# Variants of a minibinder against ImpM

The target was the type VI secretion system protein ImpM from Niveibacterium.

Target sequence: MAESQRALGPAWLDRYLTAPVWRFVLTPGVLGSQGWAGVLLPSVDRVGRYFPLTVCAPLDGVLLERATLDLLSSWLDRAEAAARACLAHDATVDGFEASLAAIGLPALFPAMPSQAANALLQRASPVELDRTASGPDLGTLADGVLAQVLRGYTLWWQAGGRAFLHQHLPAAARYTSMIDQTFGA

Starting binder sequence: QSVTERAARAIQRVMRELGLDEEDEDEDEVTVVTIRDVDDDGEPDFEITGYKVKGRVILVIKLNIFALLQ

The predicted pose of the binder on its target:
């Protein structure tokens, strides 16, 4: 095990250690019946092995909609802070447990599938729509269509940077490209 | 099975072992469950720790990236 770290070379390890934080949402059905939100950071264990660290929590009824990131934003900020505190050289079990208690729950999402979106995707006619003060509620329809199309997908992003959707969980080899800051050069 | 698939099953076991049917509204202690997947030399391929704090579940997951590259 220690010799595989030497085979990877110091330049790769420097890129790993400076890799950005990735945030993610897993839709229900990807990892059991619940959705998940969390953060992924580089980490090194006490024996010098490189383990990416993930801090995540289950979500009840999460659907990937336009508002999902806004609803999760402050929780993800707190989860990232707790993960960084876990990696600090002076971290303690009591300090980390206090950080976890302070994270709280992710925002609760409506779990109701859109009947209009389901009908539209099955090519039904007519499809009854809700309304807003200004007319038909195409925004709610668009959210429902997006949520339905993205079932089984996962969403990954870094602050101010790259983002992608993946069907199910990414393969482990994708992680190498996620930490490579020269990707796309 | 890939390490990701093995980790996914371990997560479900952690959730089960945390006992989501136990709700302690004034519990100050953290209930902790850890599952490790170790290779022949005793080093983990992954380690999953579940924390239950006042009915909230948070997972801390460590994956051994070098096992994935071999």
């Amino acid at each position: 095990m220690a010799e595989s770290q030497r085979a990877l070379g110091p330049a790769w390890l420097d890129r790993y250690l400076t890799a950005p934080v990735w945030r993610f949402v897993l839709t229900p059905g990807v990892l059991g019946s619940q959705g998940w939100a969390g953060v992924l950071l580089p980490s090194v264990d006490r024996v010098g092995r490189y383990f990416p660290l993930t801090v995540c929590a289950p979500l009840d009824g999460v659907l990937l909609e336009r508002a999902t990131l806004d609803l999760l934003s402050s929780w993800l900020d707190r989860a990232e802070a707790a993960a960084r505190a876990c990696l600090a050289h002076d971290a303690t079990v009591d300090g980390f447990e206090a950080s976890l208690a302070a994270i709280g729950l992710p925002a609760l999402f409506p779990a109701m599938p859109s009947q209009a979106a389901n009908a539209l995707l099955q090519r039904a006619s007519p499809v009854e729509l809700d309304r807003t003060a200004s007319g038909p509620d195409l925004g709610t329809l668009a959210d429902g269509v997006l949520a339905q199309v993205l079932r089984g997908y996962t969403l990954w992003w870094q602050a101010g940077g790259r983002a992608f959707l993946h069907q199910h969980l990414p393969a482990a080899a994708r992680y190498t490209s996620m930490i490579d800051q020269t990707f796309g050069a | 099975q890939s390490v990701t698939e093995r980790a996914a099953r371990a997560i479900q076991r952690v959730m089960r072992e945390l006992g989501l049917d136990e709700e302690d509204e004034d519990e100050d202690e953290v209930t902790v469950v850890t599952i490790r997947d170790v290779d022949d030399d005793g080093e983990p391929d992954f380690e999953i720790t579940g924390y239950k704090v006042k009915g909230r579940v948070i997972l801390v997951i460590k994956l051994n990236i070098f096992a994935l590259l071999q």

Nothing here was measured; every structure and every outcome is a prediction.

## K62E and I65F

With K62E and I65F, computed binding stayed level with the starting design, which remained the current lead. Binder E62 kept the lysine's contact with target F51 but lost L53. The larger F65 added target Y16, I179 and a backbone hydrogen bond to Y50, so a gain and a loss may have cancelled.

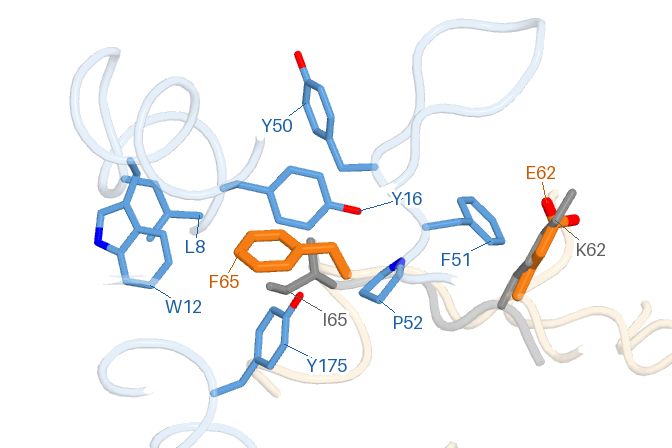
I65F and K62E, with old side chains gray, new ones orange and target residues, including W12, Y16, Y50 and F51, blue. Here and below, any dashes link polar atoms that lie close in one sampled model; the text follows the consensus of the predictions, so the two can differ.

## L20W and V53I

L20W and V53I were predicted to improve binding, and this mutant became the current lead. In a binder loop, W20 reached target Q34, where leucine had found no lasting partner. On strand 2, I53 touched target L100 as well as A101. Either larger side chain could have helped by covering more surface.

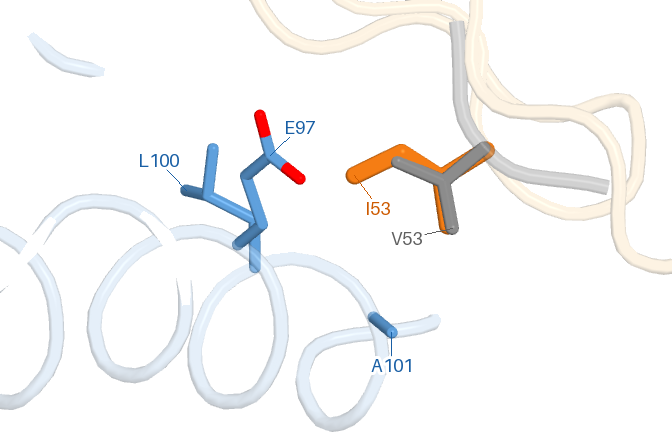
V53I beside target E97, L100 and A101.

## L63P and L68P

L63P with L68P weakened predicted binding. Binder P63 settled against target F51, while P68 lost the leucine's faint contacts. The binder shifted, breaking its E43 salt bridge to target R49 and its I65 backbone hydrogen bond to target Y50. Proline lacks an amide hydrogen and plausibly distorted strand 3, helix 2 or both.

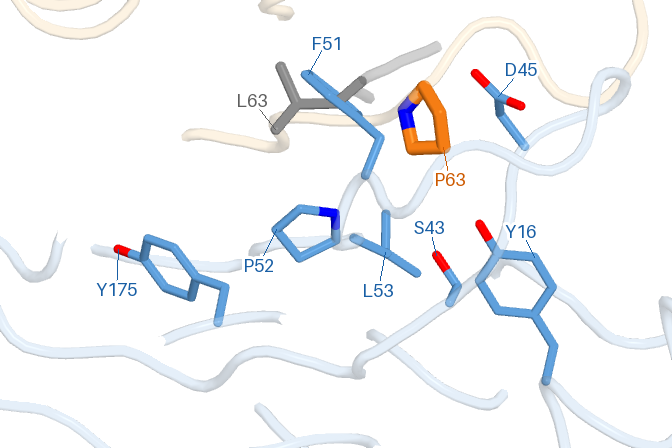
L63P near target F51, P52 and L53.

## K62R and N64S

K62R and N64S made little difference to computed binding and were not kept. Binder R62 retained target F51 and L53 and added a hydrogen bond to S43, while binder S64 rested more fully on F51. The extra polar bond may have barely repaid the cost of displacing water.

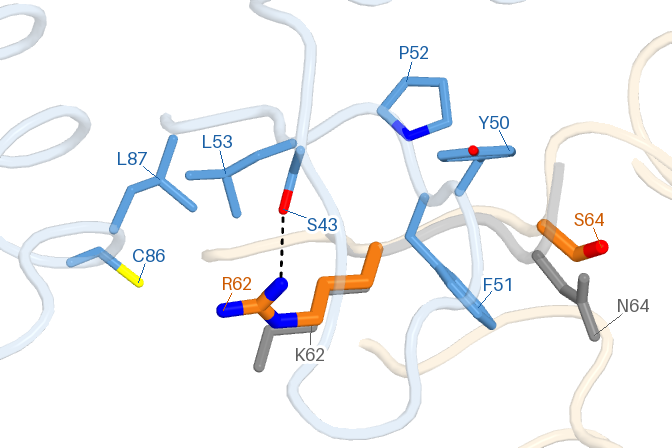
K62R and N64S with target S43, F51 and L53.

## V57H and V60T

Computed binding went down sharply with V57H and V60T. On binder strand 3, H57 lost the valine's contact with target P58 and only grazed A57. T60 still met target F96, but brought a hydroxyl to a nonpolar site. Added polarity at either position could explain the drop.

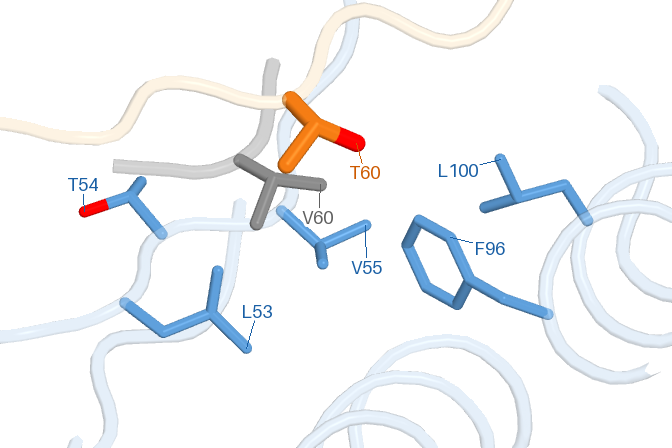
V60T near target L53, F96 and L100.

## I11E and F66A

The I11E and F66A mutant had weaker predicted binding. On binder helix 1, E11 lay against target L31 and W36 as isoleucine had, probably an unfavorable setting for a charge. Position 66 held no stable contact before or after, so the contacts did not reveal its share.

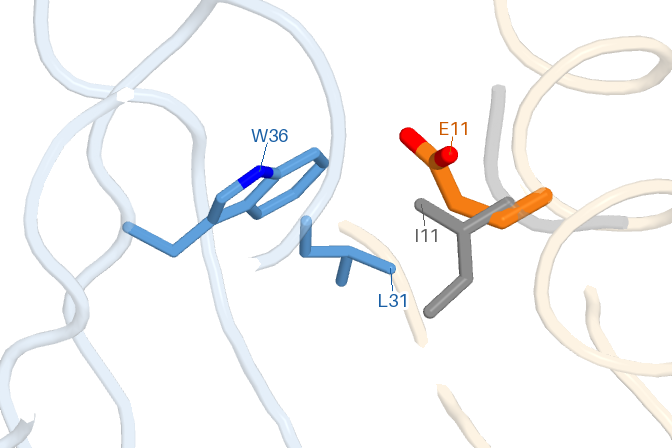
I11E against target L31 and W36.

## P44E and I65L

With P44E and I65L, computed binding went up, and both changes joined the current lead. Binder L65 kept target Y50 and P52 and added W12, Y16 and Y175, while binder F66 and L69 gained target L8. E44 brushed target R49 and F51, and binder E43 lost its salt bridge. Leucine may have seated helix 2 better, although F65 had reached the same aromatic residues without a net gain.

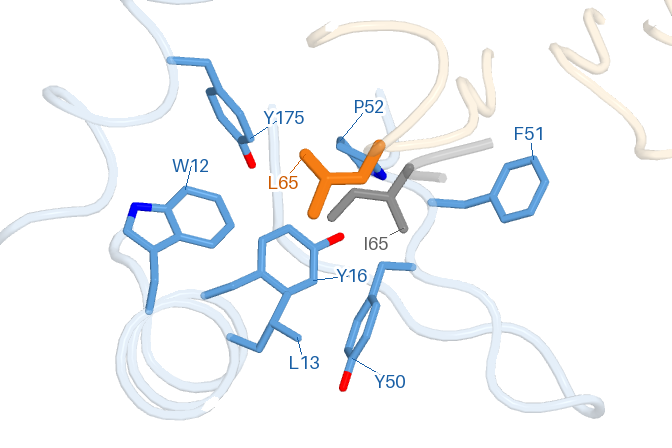
I65L among target W12, Y16, Y50, P52 and Y175.

## Y51K and R56Y

Y51K and R56Y were predicted to impair binding. Binder Y51 had covered target F96 and L100, whereas lysine only skimmed E97, and binder I53 also lost target A101. Y56 kept the arginine's contacts with target G104 and L105, making the missing ring at 51 the likelier cause.

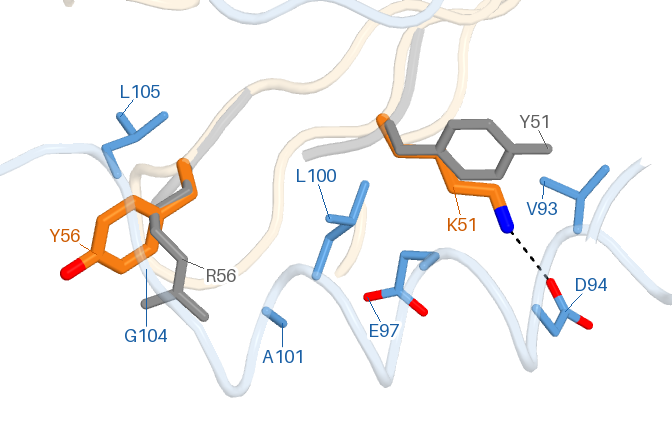
R56Y and Y51K with target E97, L100, G104 and L105.

## V60G and K62W

Predicted binding was far weaker with V60G and K62W. Binder V60 had rested on target F96, and K62 on target F51 and L53, but the mutant could not be placed reliably, leaving no new contacts to interpret. Glycine may have loosened the strand, or tryptophan may have been too bulky.

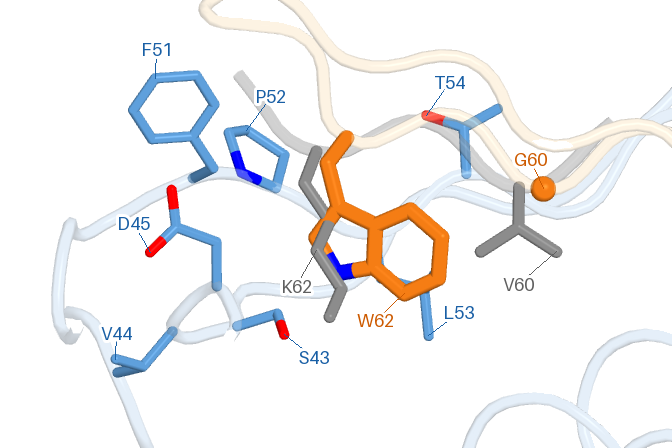
K62W and V60G with target F51, P52, L53 and T54.

## E44D and I61Y

E44D and I61Y sent computed binding steeply down. Binder D44 stayed in slight contact with target R49, and Y61 preserved both the packing and the backbone hydrogen bond with target T54. Farther along, binder F66 lost target Y50 and L69 lost target L8, although L68 gained target Y175. These modest differences did not explain so large a fall.

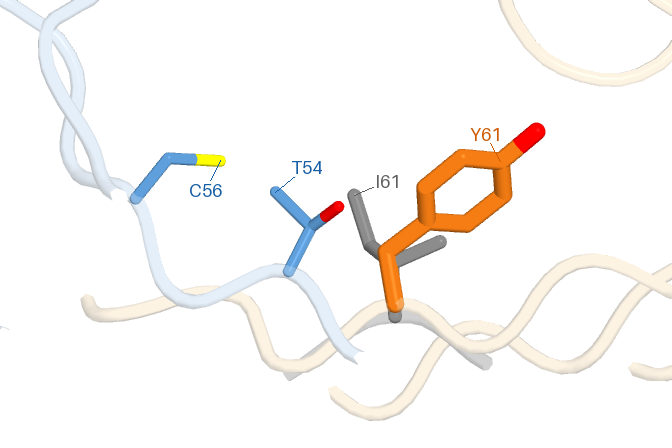
I61Y beside target T54 and C56.

## M15V and L59Y

Together, M15V and L59Y were predicted to impair binding severely. The shorter binder V15 kept target W36 but no longer reached P58. Y59 held its backbone bond to target C56, yet its packing moved from C56 to P58, which binder V57 lost. The ring may have crowded a site that suited leucine.

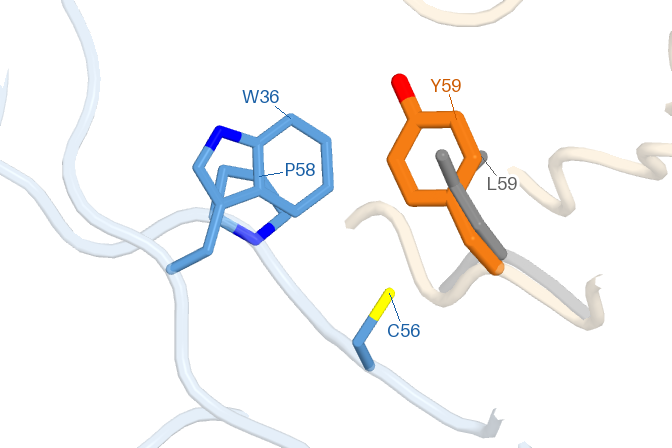
L59Y with target W36, C56 and P58.

## M15Q and L63R

M15Q with L63R gave much weaker predicted binding. Binder Q15 traded target P58 for a hydrogen bond to Q34, and R63 lost the backbone bond to target P52. The binder moved, and its L65 came away from target W12 and Y16. Both changes replaced nonpolar side chains with polar ones, and either could have unsettled the fit.

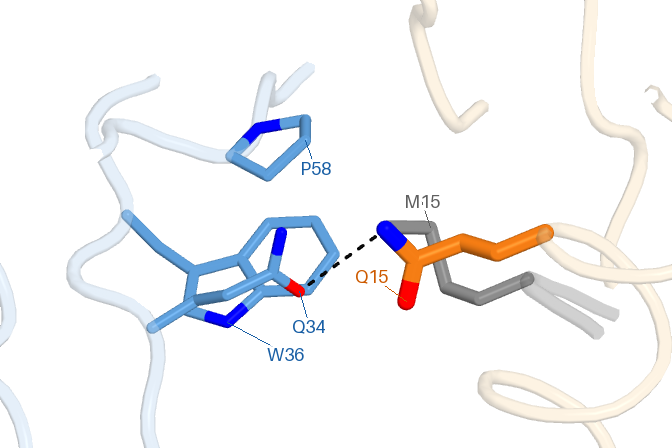
M15Q near target Q34, W36 and P58.

## V57P and F66P

Computed binding went down with V57P and F66P. Binder P57 still met target P58, but binder L59 lost its packing against target C56. F66 had spanned target Q5, L8, L13 and Y50, whereas proline only grazed Y50. Lost aromatic surface and backbone strain were both plausible causes.

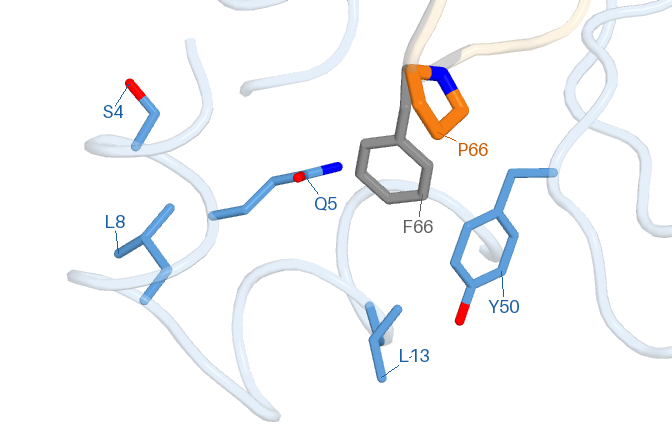
F66P with target Q5, L8, L13 and Y50.

## T4I and D37E

Predicted binding was stronger with T4I and D37E, making this mutant the current lead. Binder position 4 only brushed target L169 before and after, and position 37 had no lasting partner. Binder L68 gained target Y175, but the contacts at the changed sites offered no explanation.

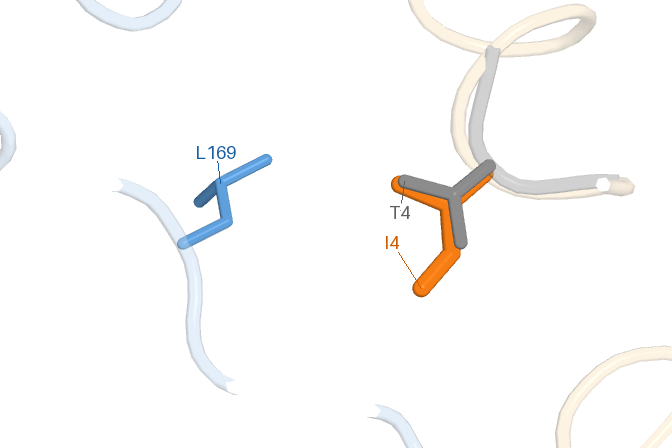
T4I beside target L169.

## A8W and L59I

A8W and L59I left computed binding essentially unchanged and were not carried forward. Binder I59 reproduced the leucine's contacts with target W36 and C56. W8 spread over target L31, G32 and W36, far beyond alanine's reach. Perhaps offsetting this, binder I11 lost target L31, and E44 lost a salt bridge to target R49.

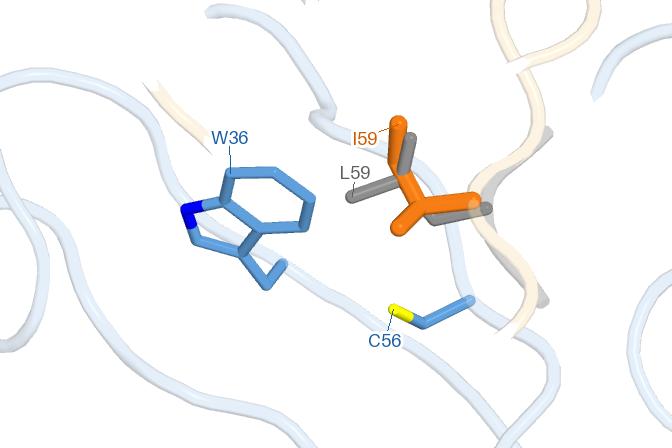
L59I against target W36 and C56.

## L59I and L63K

When L59I was paired with L63K, computed binding went far down. Both positions kept their backbone hydrogen bonds, but binder L65 lost target W12 and Y16, and the E44 bridge to target R49 broke. Since L59I had been tolerated alongside A8W, lysine was the likelier cause, perhaps by displacing the nearby helix.

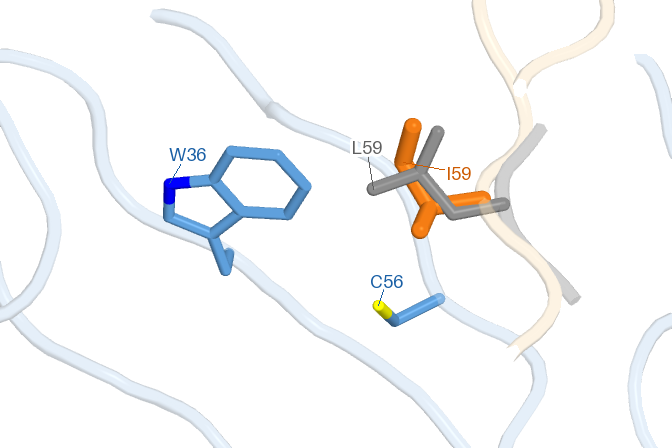
L59I with target W36 and C56.

## V30I and E43A

V30I and E43A had no clear effect on predicted binding, so the current lead stood. Binder I30 made fuller contact with target E97 than valine had, apparently to little benefit. Neither glutamate nor alanine at binder position 43 touched the target consistently.

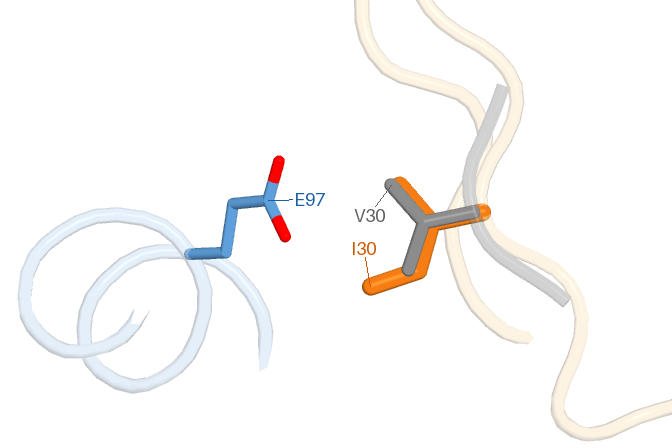
V30I next to target E97.

## I11L and L63E

I11L and L63E were predicted to impair binding greatly. Binder L11 lost target W36 and scarcely reached L31, while E63 lost the backbone bond to target P52. Binder L65 slipped off target P52 and Y175, and F66 off target L8. As with every replacement of L63, contacts at position 65 suffered, suggesting that this leucine helped position helix 2.

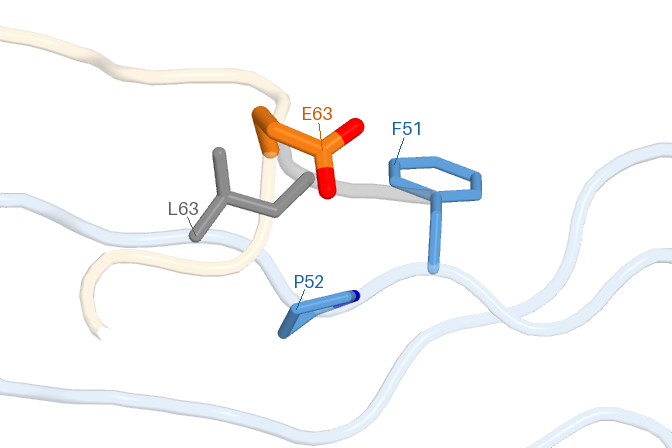
L63E near target F51 and P52.

## The final design and what the predictions favor

The best design carried T4I, L20W, D37E, P44E, V53I and I65L. Its predicted binding was far stronger than that of the start, and its interface was modelled with confidence.

Final binder sequence: QSVIERAARAIQRVMRELGWDEEDEDEDEVTVVTIREVDDDGEEDFEITGYKIKGRVILVIKLNLFALLQ

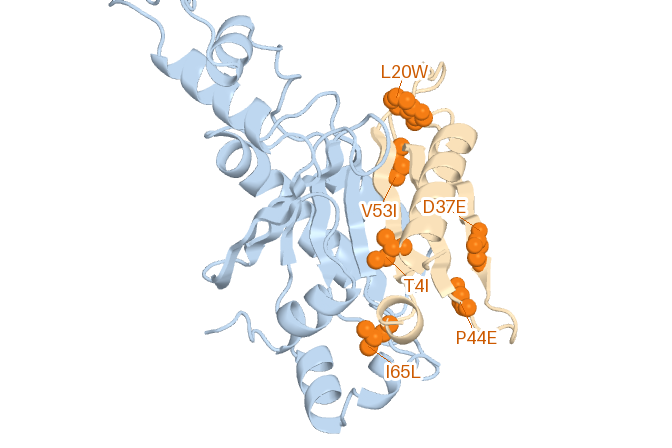
The whole final complex, with the target pale blue, the binder pale orange and side chains that differ from the start as orange spheres.

The predictions favor a binder whose strand 3 pairs with the target, with backbone hydrogen bonds from positions 59, 61 and 63 to target C56, T54 and P52. Because changes came in pairs, individual preferences remain inferences. They point to aliphatic side chains along this strand: valine at 57 and 60, leucine or isoleucine at 59, isoleucine at 61 and leucine at 63. Position 62 accepted arginine as well as lysine.

Around the strand, they favor nonpolar cover for three target patches. Binder I11 and M15 covered the area around target W36, and binder Y51 and I53 covered the target helix bearing F96 and L100. Binder L65 and the aromatic F66 met the cluster around target W12 and Y50. At the edges, binder W20 met target Q34, and the acidic E44 paired with target R49.

The predictions argue against charge at binder positions 11, 51 and 63, shorter or polar residues at 15, polar residues at 57 and 60, tyrosine at 59 or 61, glycine at 60, and proline in strand 3 or helix 2.